Designing a nanobody against an Aeromonadaceae heat-shock protein

How do you get a protein to settle on a surface that is partly greasy and partly charged? Our site, on a heat-shock protein from the Aeromonadaceae, mixes strands and loops, with nonpolar side chains lying among acidic and polar ones. Covering the nonpolar groups is generally favorable, but any polar group buried along the way loses its water and needs a new partner.

Here is the target, which may be one domain of the full protein: MKKSFAVLLTVLLAGCSAGEQQDSMSAGTEVMTVTVGPQQADCVGVGPMKCLVVDGQLFYDRISGFEFEPGYQQTLQIERRQRFTPDNAPADASLYQYRLLQVLGKQKVMP

And here is the starting nanobody: QVQLQESGGGLVQPGGSLRLSCAASGRISNILHASWFRQAPGKEREFVAVAQWSSGSTFYADSVQGRFTVSRDDAKNTVYLQMNSLKPEDTAVYYCAIVEQVNPLGAQEYWGQGTQVTVSA

Structure prediction before any mutation:
Amino acid sequence: MKKSFAVLLTVLLAGCSAGEQQDSMSAGTEVMTVTVGPQQADCVGVGPMKCLVVDGQLFYDRISGFEFEPGYQQTLQIERRQRFTPDNAPADASLYQYRLLQVLGKQKVMP
Amino acid sequence: QVQLQESGGGLVQPGGSLRLSCAASGRISNILHASWFRQAPGKEREFVAVAQWSSGSTFYADSVQGRFTVSRDDAKNTVYLQMNSLKPEDTAVYYCAIVEQVNPLGAQEYWGQGTQVTVSA
């Protein structure tokens, strides 16, 4: 049986008021399309920890604005922004920030 | 494929000390963090300690806080666990795990085969 899908949202929000000059994408910023799998996977962390599976790989970070839904594969447009270099990162800080720009597709994974 | 091997386990009396090492058989380029876990007979594997690679921060399970110290050697991609004031309750097989960032979004987990630590009078 081939799938059905639900695309619930086409709202395009350019989320940022420009506090800084933005003639082009900021250095260290990348927009990409990724697929989040329908199940989280156990991953290595402090105590029991679950990670998103992004493009078939364990993803050890968070995507701001994204809500994981068990049983759904979701195709996202996201922004990756470099926050720190290894030389200047605070303790426990991720070097990158990931932010949801748009949900491009959402499909229930059928049994 | 990179393999991890723990060493430094053994038999020790209560109050004693051991230092575990975790060595990789190959190069691991972009480590996110490295961890120690343990599993006692008949129990689930439990977290012991973690060293975050970029920041150098460490975290410990409550049961080992103040007695165990995790450290690393970036040049050798090696992780250590110094275990002091050992108790019979610390008896377990100790495993190391290293998480490597292998692409912009994806990570790979590597696990060692374990080393036995036995704390007995």

Every structure and outcome you will meet is computed, and none has been tested at the bench. Residues are numbered sequentially along each chain, without an antibody numbering scheme, and CDR1 to CDR3 are the nanobody's binding loops. All swaps are in the binder, and each variant is built on the best design so far and compared with it. At first that is the starting design, which has no reliable predicted position on the target.

Variant 1. We begin in CDR3, changing proline 104 to glycine and glutamate 109 to isoleucine. The pair underperforms in silico. One swap loosens the backbone and the other trades a charge for a hydrocarbon, but with no dependable placement before or after, contacts cannot explain the decline. We keep the starting design.

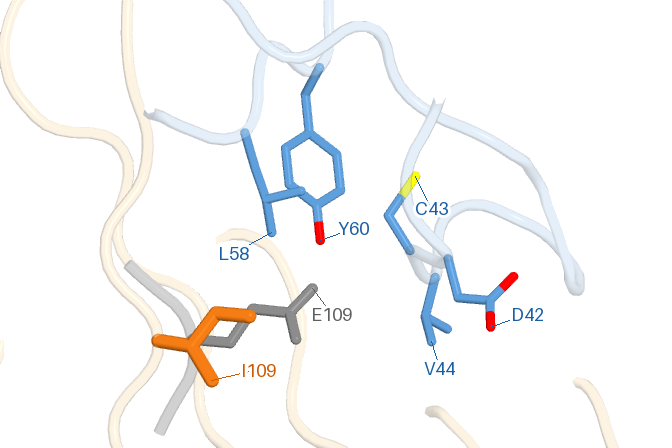
Glutamate 109 to isoleucine near target Cys43, Val44 and Leu58, with the old side chain in gray, the new one in orange and target residues in blue. Only one of the repeated predictions is pictured each time, with dashes for its possible hydrogen bonds; only those that persist from model to model count as bonds in the text.

Variant 2. Also in CDR3, we change glycine 106 to alanine, and the prediction stays about level. The swap adds just a methyl group, and the nanobody still finds no definite seat on the target. It is not carried forward.

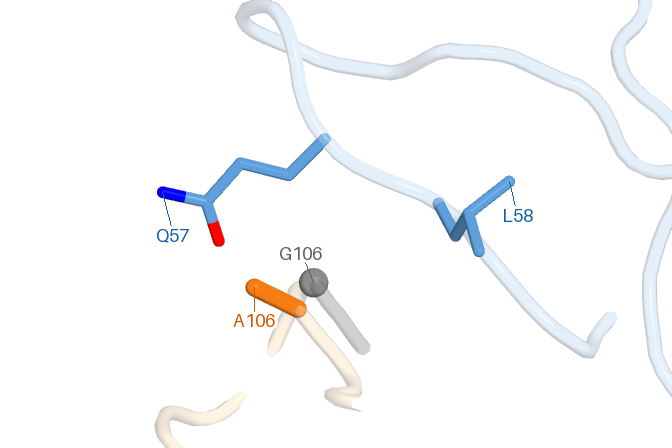
Glycine 106 to alanine, shown with target Gln57 and Leu58.

Variant 3. Now we change glutamine 52 to phenylalanine in CDR2, together with glutamate 109 to isoleucine in CDR3. The modelled interaction gets stronger, and a well-defined complex appears. Phe52 rests against the target's Val46 and Asp92, while Ile109 nestles against its Cys43 and Leu58. Plausibly, these nonpolar side chains cover greasy surface that the polar originals suited poorly, though this variant cannot divide the credit. Both swaps stay, giving us a new best design so far.

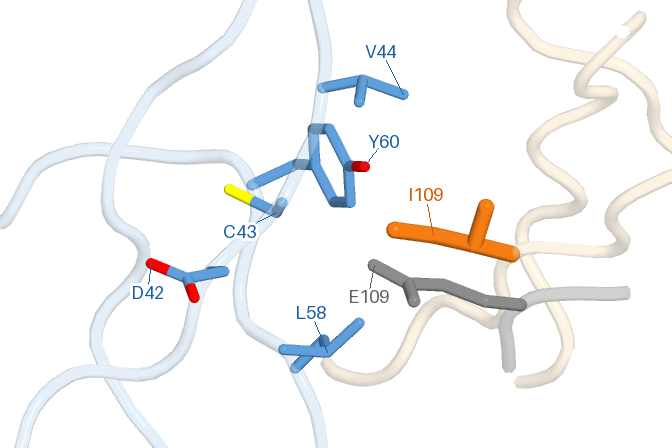
Glutamate 109 to isoleucine, with target Asp42, Cys43, Val44, Leu58 and Tyr60.

Variant 4. We change phenylalanine 52 to glutamine, restoring the original CDR2. The result is expected to be a far weaker binder. The ring that lay against target Val46 and Asp92 is gone, and the complex is no longer reliably placed. Since this is a single swap, we learn that Phe52 matters and that Ile109 is not enough without it. An amide is presumably a poor cover for a valine. Phe52 stays.

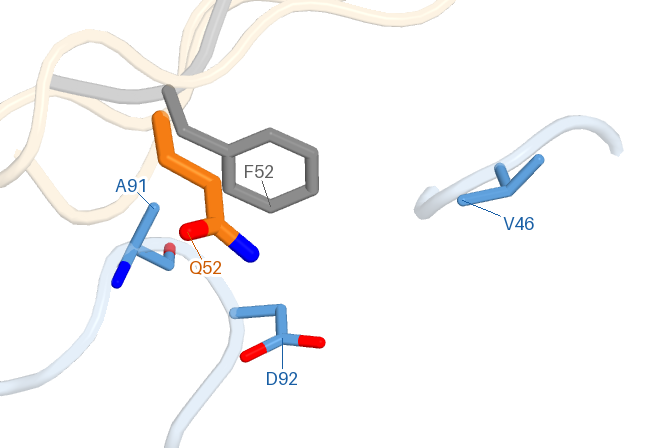
Phenylalanine 52 to glutamine, near target Val46, Ala91 and Asp92.

Variant 5. Further along CDR2, we change serine 55 to threonine, with essentially no change in silico. Serine touches the target's Ala91; threonine does too, and adds a hydrogen bond to that residue's backbone. Notice that an extra hydrogen bond need not pay, perhaps because it only replaces one made with water. We stay with serine.

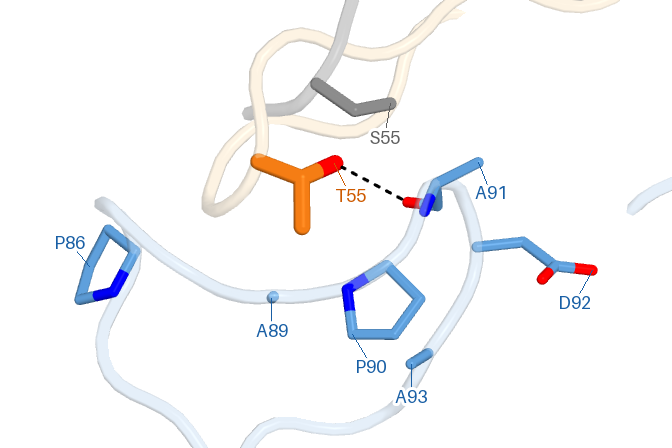
Serine 55 to threonine, beside target Pro86, Ala89, Ala91 and Asp92.

Variant 6. We change the binder's phenylalanine 59 to leucine, again in CDR2. This variant underperforms in silico. The phenylalanine sits against target Val46, whereas leucine only grazes Val46 and Asp92. The binder's Val50 and Phe52 lose their contact with Val46 as well, which suggests that the ring supports a whole nonpolar cluster around that valine. We set the swap aside.

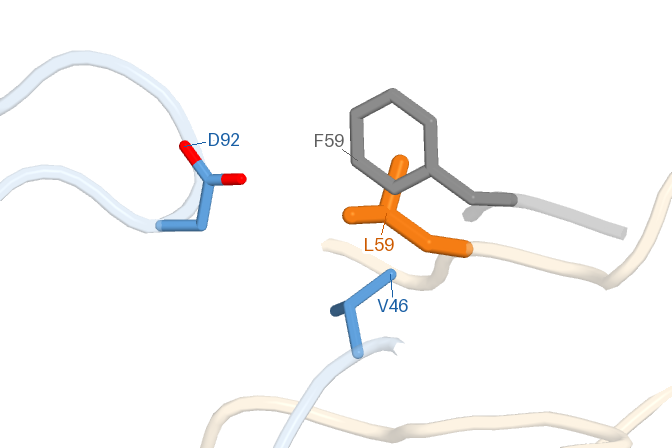
Phenylalanine 59 to leucine, with target Val46 and Asp92.

Variant 7. Next come serine 55 to tryptophan in CDR2 and leucine 105 to phenylalanine in CDR3. The modelled interaction gets much weaker. Beforehand, Ser55 meets target Ala91, and Leu105 fits against the target's own Met32, Phe59 and Tyr98. Afterwards, the nanobody has no trustworthy placement. Either larger ring might crowd its surroundings, but we cannot tell which is responsible, and neither is kept.

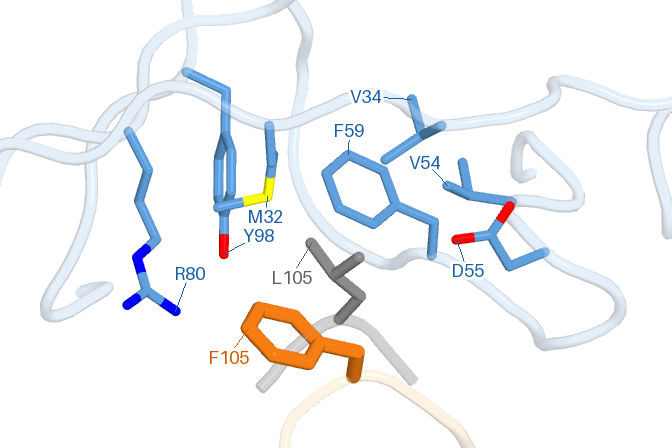
Leucine 105 to phenylalanine, among target Met32, Val34, Val54, Phe59 and Tyr98.

Variant 8. Within CDR2, we change serine 55 to aspartate and serine 57 to alanine. We get what is expected to be a much weaker binder. Both serines lie against target Ala91, and with their replacements the predicted complex becomes uncertain. Aspartate brings negative charge toward a loop that already carries the target's Asp87 and Asp92, while alanine removes a hydroxyl. Either could hurt, so the cause remains open. The serines stay.

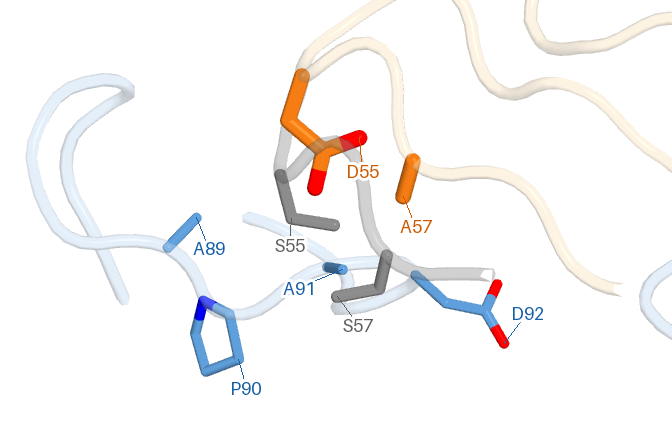
Serine 55 to aspartate and serine 57 to alanine, facing target Ala89, Pro90, Ala91 and Asp92.

Variant 9. We change the binder's phenylalanine 59 to isoleucine in CDR2, and the modelled interaction gets weaker. Isoleucine does maintain contact with target Val46, but the binder's Val50 loses its own. With leucine also falling short, the likely lesson is that greasiness is not sufficient here: the size or flat shape of the ring seems to count. We retain phenylalanine.

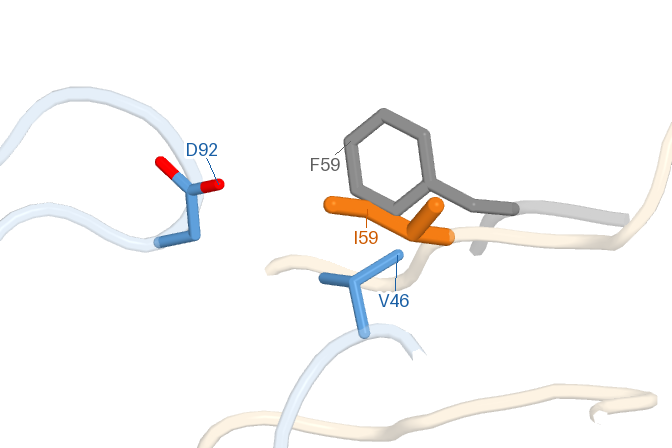
Phenylalanine 59 to isoleucine, with target Val46 and Asp92.

Variant 10. Here we combine serine 54 to arginine in CDR2 with asparagine 103 to aspartate and leucine 105 to isoleucine in CDR3. In silico, the combination underperforms. Ser54 only brushes target Pro86, while arginine lies against both Pro86 and Leu95. Asn103 hydrogen-bonds to target Gln57, but aspartate finds no lasting partner, and the binder's Val102 now leans on that glutamine. Ile105 keeps the target's Phe59 and Tyr98 while exchanging Met32 for Val54. The CDR3 losses may outweigh the gains, though no swap is isolated. None goes forward.

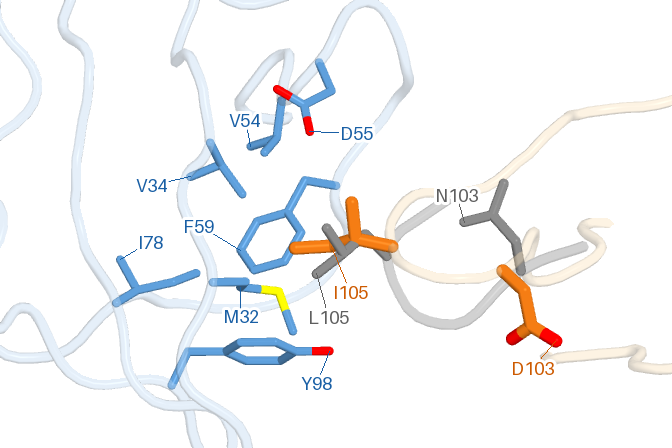
Leucine 105 to isoleucine and asparagine 103 to aspartate, with target Met32, Val54, Phe59 and Tyr98.

Variant 11. We change serine 55 to arginine in CDR2 and isoleucine 109 to valine in CDR3. The modelled interaction weakens sharply. Ser55 had target Ala91 beside it, and Ile109 had Cys43 and Leu58; now there is no credible arrangement to inspect. Valine may be too short for its patch, or arginine may fit the target loop awkwardly. We discard both.

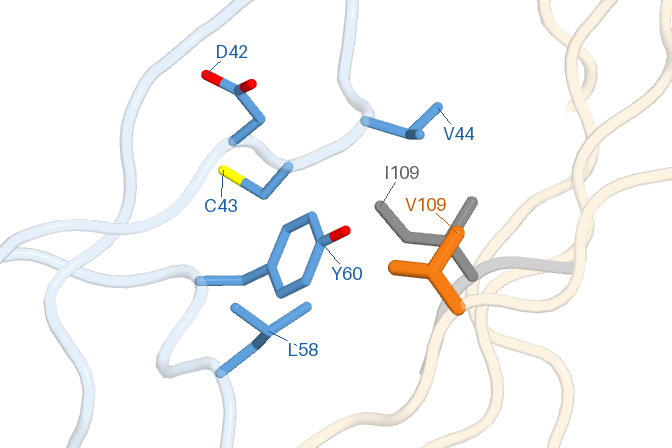
Isoleucine 109 to valine, near target Cys43, Val44, Leu58 and Tyr60.

Variant 12. In CDR3, we change asparagine 103 to serine, and this variant outperforms the best design so far in silico. Both side chains hydrogen-bond to target Gln57, so the contacts alone do not explain the gain. Perhaps the smaller hydroxyl group makes that bond with less strain. Ser103 joins Phe52 and Ile109 in the new best design so far.

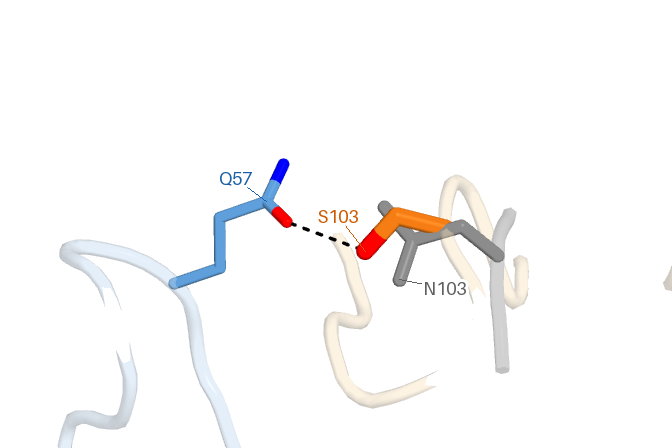
Asparagine 103 to serine, next to target Gln57.

Variant 13. At the same position, we change serine 103 to tyrosine. It underperforms by a wide margin in silico. The hydrogen bond to target Gln57 disappears, and the ring merely skims Glu30 and Arg80. Elsewhere, the binder's Phe37 loses target Gly47, its Ile109 moves from Cys43 to Val44, and its Val99 also meets Val44. Tyrosine has a hydroxyl too, but its bulk apparently shifts the whole fit. Serine remains.

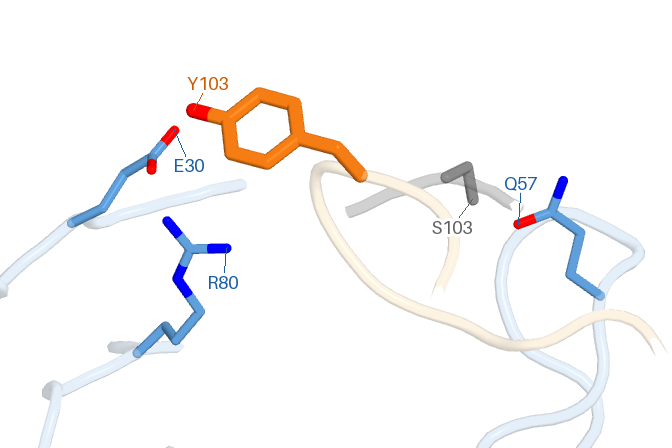
Serine 103 to tyrosine, with target Glu30, Gln57 and Arg80.

Variant 14. Staying in CDR3, we change proline 104 to glycine and leucine 105 to isoleucine. A far weaker binder is the expectation. Proline lightly touches target Arg80 and Tyr98, glycine just Arg80, and isoleucine meets the same target Met32, Phe59 and Tyr98 as leucine. Such small differences do not account for so large a drop. Extra backbone flexibility or the altered branching might contribute. Neither swap is adopted.

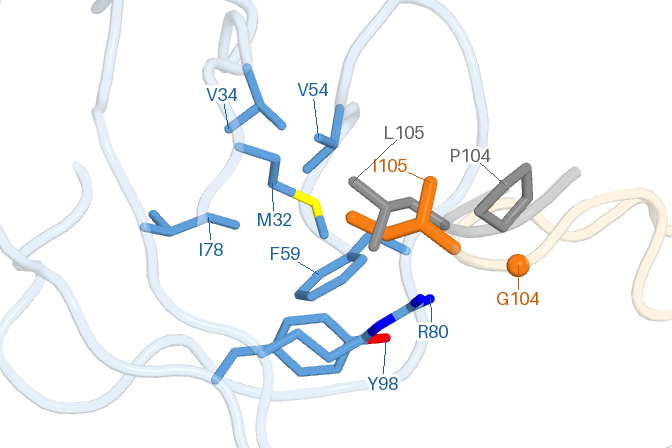
Leucine 105 to isoleucine and proline 104 to glycine, with target Met32, Phe59, Arg80 and Tyr98.

Variant 15. We change phenylalanine 52 to glutamine in CDR2 and serine 103 to glycine in CDR3. The modelled interaction gets far weaker. We give up the ring against target Val46 and the hydroxyl bonded to target Gln57, and the nanobody's position becomes unresolved. Gln52 alone had that effect in variant 4, so we learn little about the glycine. The best design so far stands.

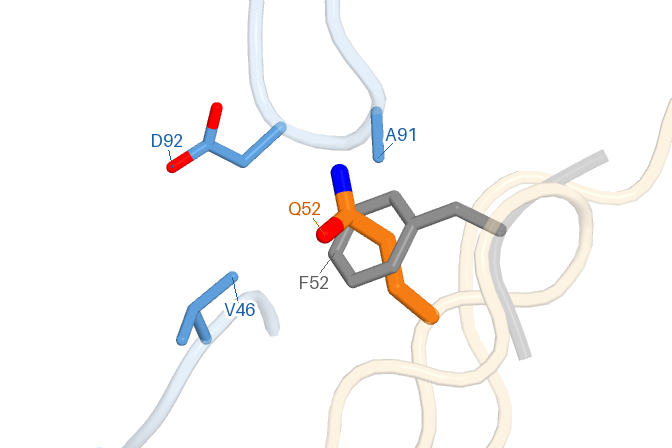
Phenylalanine 52 to glutamine, shown with target Val46, Ala91 and Asp92.

Variant 16. We change serine 103 to aspartate in CDR3, and the design is expected to be a weaker binder. The hydrogen bond to target Gln57 survives, so the contacts give no direct explanation. A carboxylate is costly to strip of water, and a neutral glutamine may not repay that cost. We keep serine.

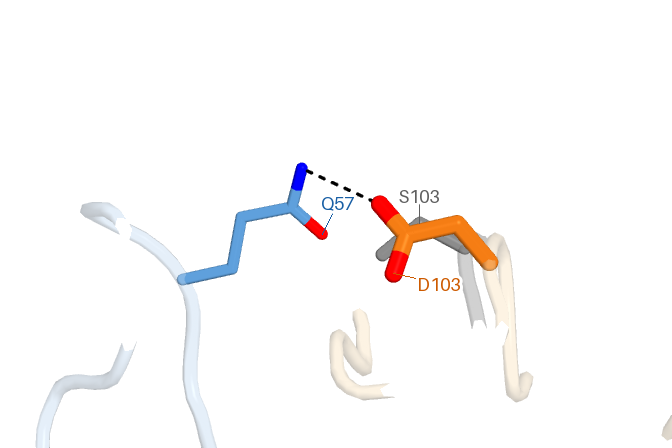
Serine 103 to aspartate, next to target Gln57.

Variant 17. We change serine 54 to arginine and serine 55 to lysine in CDR2, plus proline 104 to arginine in CDR3. This variant outperforms by a large margin in silico. Ser54 only skirts target Pro86, Ala89 and Leu95. Arg54 lies along Pro86, Asp92 and Leu95 and hydrogen-bonds to the backbone of Ala93. Lys55 keeps serine's contact with target Ala91 and adds hydrogen bonds to the backbones of Asp87 and Ala89. The binder's backbone from Arg54 through Ser57 now hydrogen-bonds to target Asp92, as does the Ser57 side chain. Where Pro104 brushed target Arg80 and Tyr98, Arg104 forms a salt bridge with Glu30. There are apparent costs: Arg104 sits close to the like-charged Arg80, and the binder's His33 loses a hydrogen bond to the backbone of target Val44. Long, positive side chains plausibly suit these acidic surroundings, but none can claim the gain alone. All three swaps are kept.

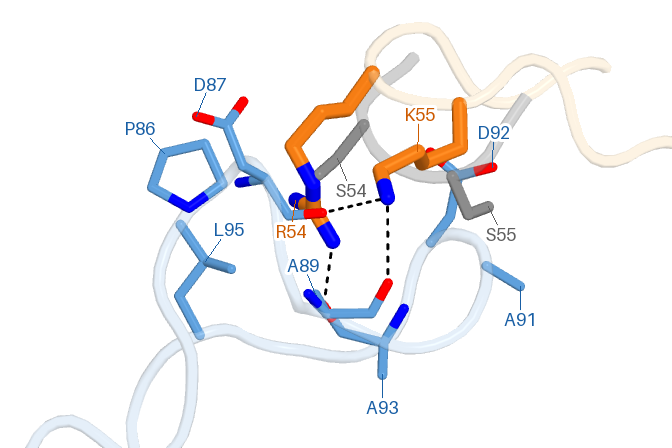
Serine 54 to arginine and serine 55 to lysine, along target Pro86, Asp87, Ala89, Ala91, Asp92, Ala93 and Leu95.

That last variant is the best overall. It differs from the start at Phe52, Arg54, Lys55, Ser103, Arg104 and Ile109, has a confidently modelled interface, and is predicted to be a far stronger binder.

Here is its sequence: QVQLQESGGGLVQPGGSLRLSCAASGRISNILHASWFRQAPGKEREFVAVAFWRKGSTFYADSVQGRFTVSRDDAKNTVYLQMNSLKPEDTAVYYCAIVEQVSRLGAQIYWGQGTQVTVSA

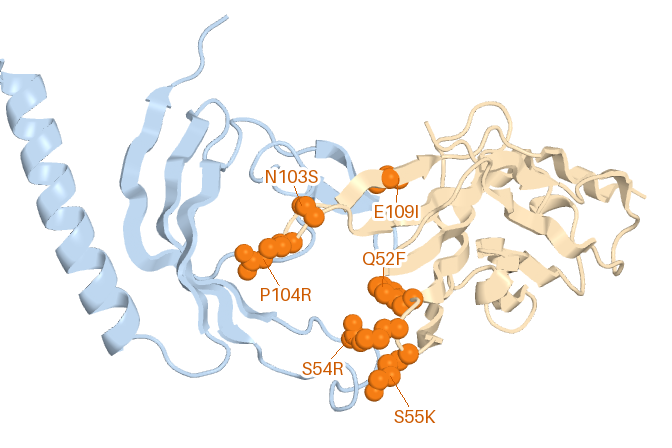
The final complex, with the target in pale blue, the binder in pale orange and side chains that differ from the start as orange spheres.

So what does this target want? The predictions favor a nonpolar core around its Val44 to Pro48 stretch. Binder Phe47, Val50, Phe52 and Phe59 surround Val46, with aromatic rings preferred at 52 and 59, while His33 in CDR1 and the framework's Phe37 and Trp111 cover Val44. CDR3 extends this surface, with Leu105 against target Met32, Phe59 and Tyr98, and Ile109 against Cys43 and Leu58. Binder Val99 and Ala107 meet target Tyr60, and Ala107 pairs its backbone with that of Leu58.

Around that core, the predictions favor a small, neutral hydrogen-bonding side chain at binder position 103, facing target Gln57. As a set, they also favor Arg54 and Lys55 along the target's Asp92 loop and Arg104 beside its Glu30. They argue against glutamine at 52, leucine or isoleucine at 59, and tyrosine or aspartate at 103. Glycine at 104, isoleucine or phenylalanine at 105, valine at 109, alanine at 57, and tryptophan, aspartate or arginine at 55 deserve caution too, although each fares poorly only in combinations that leave its own effect unknown.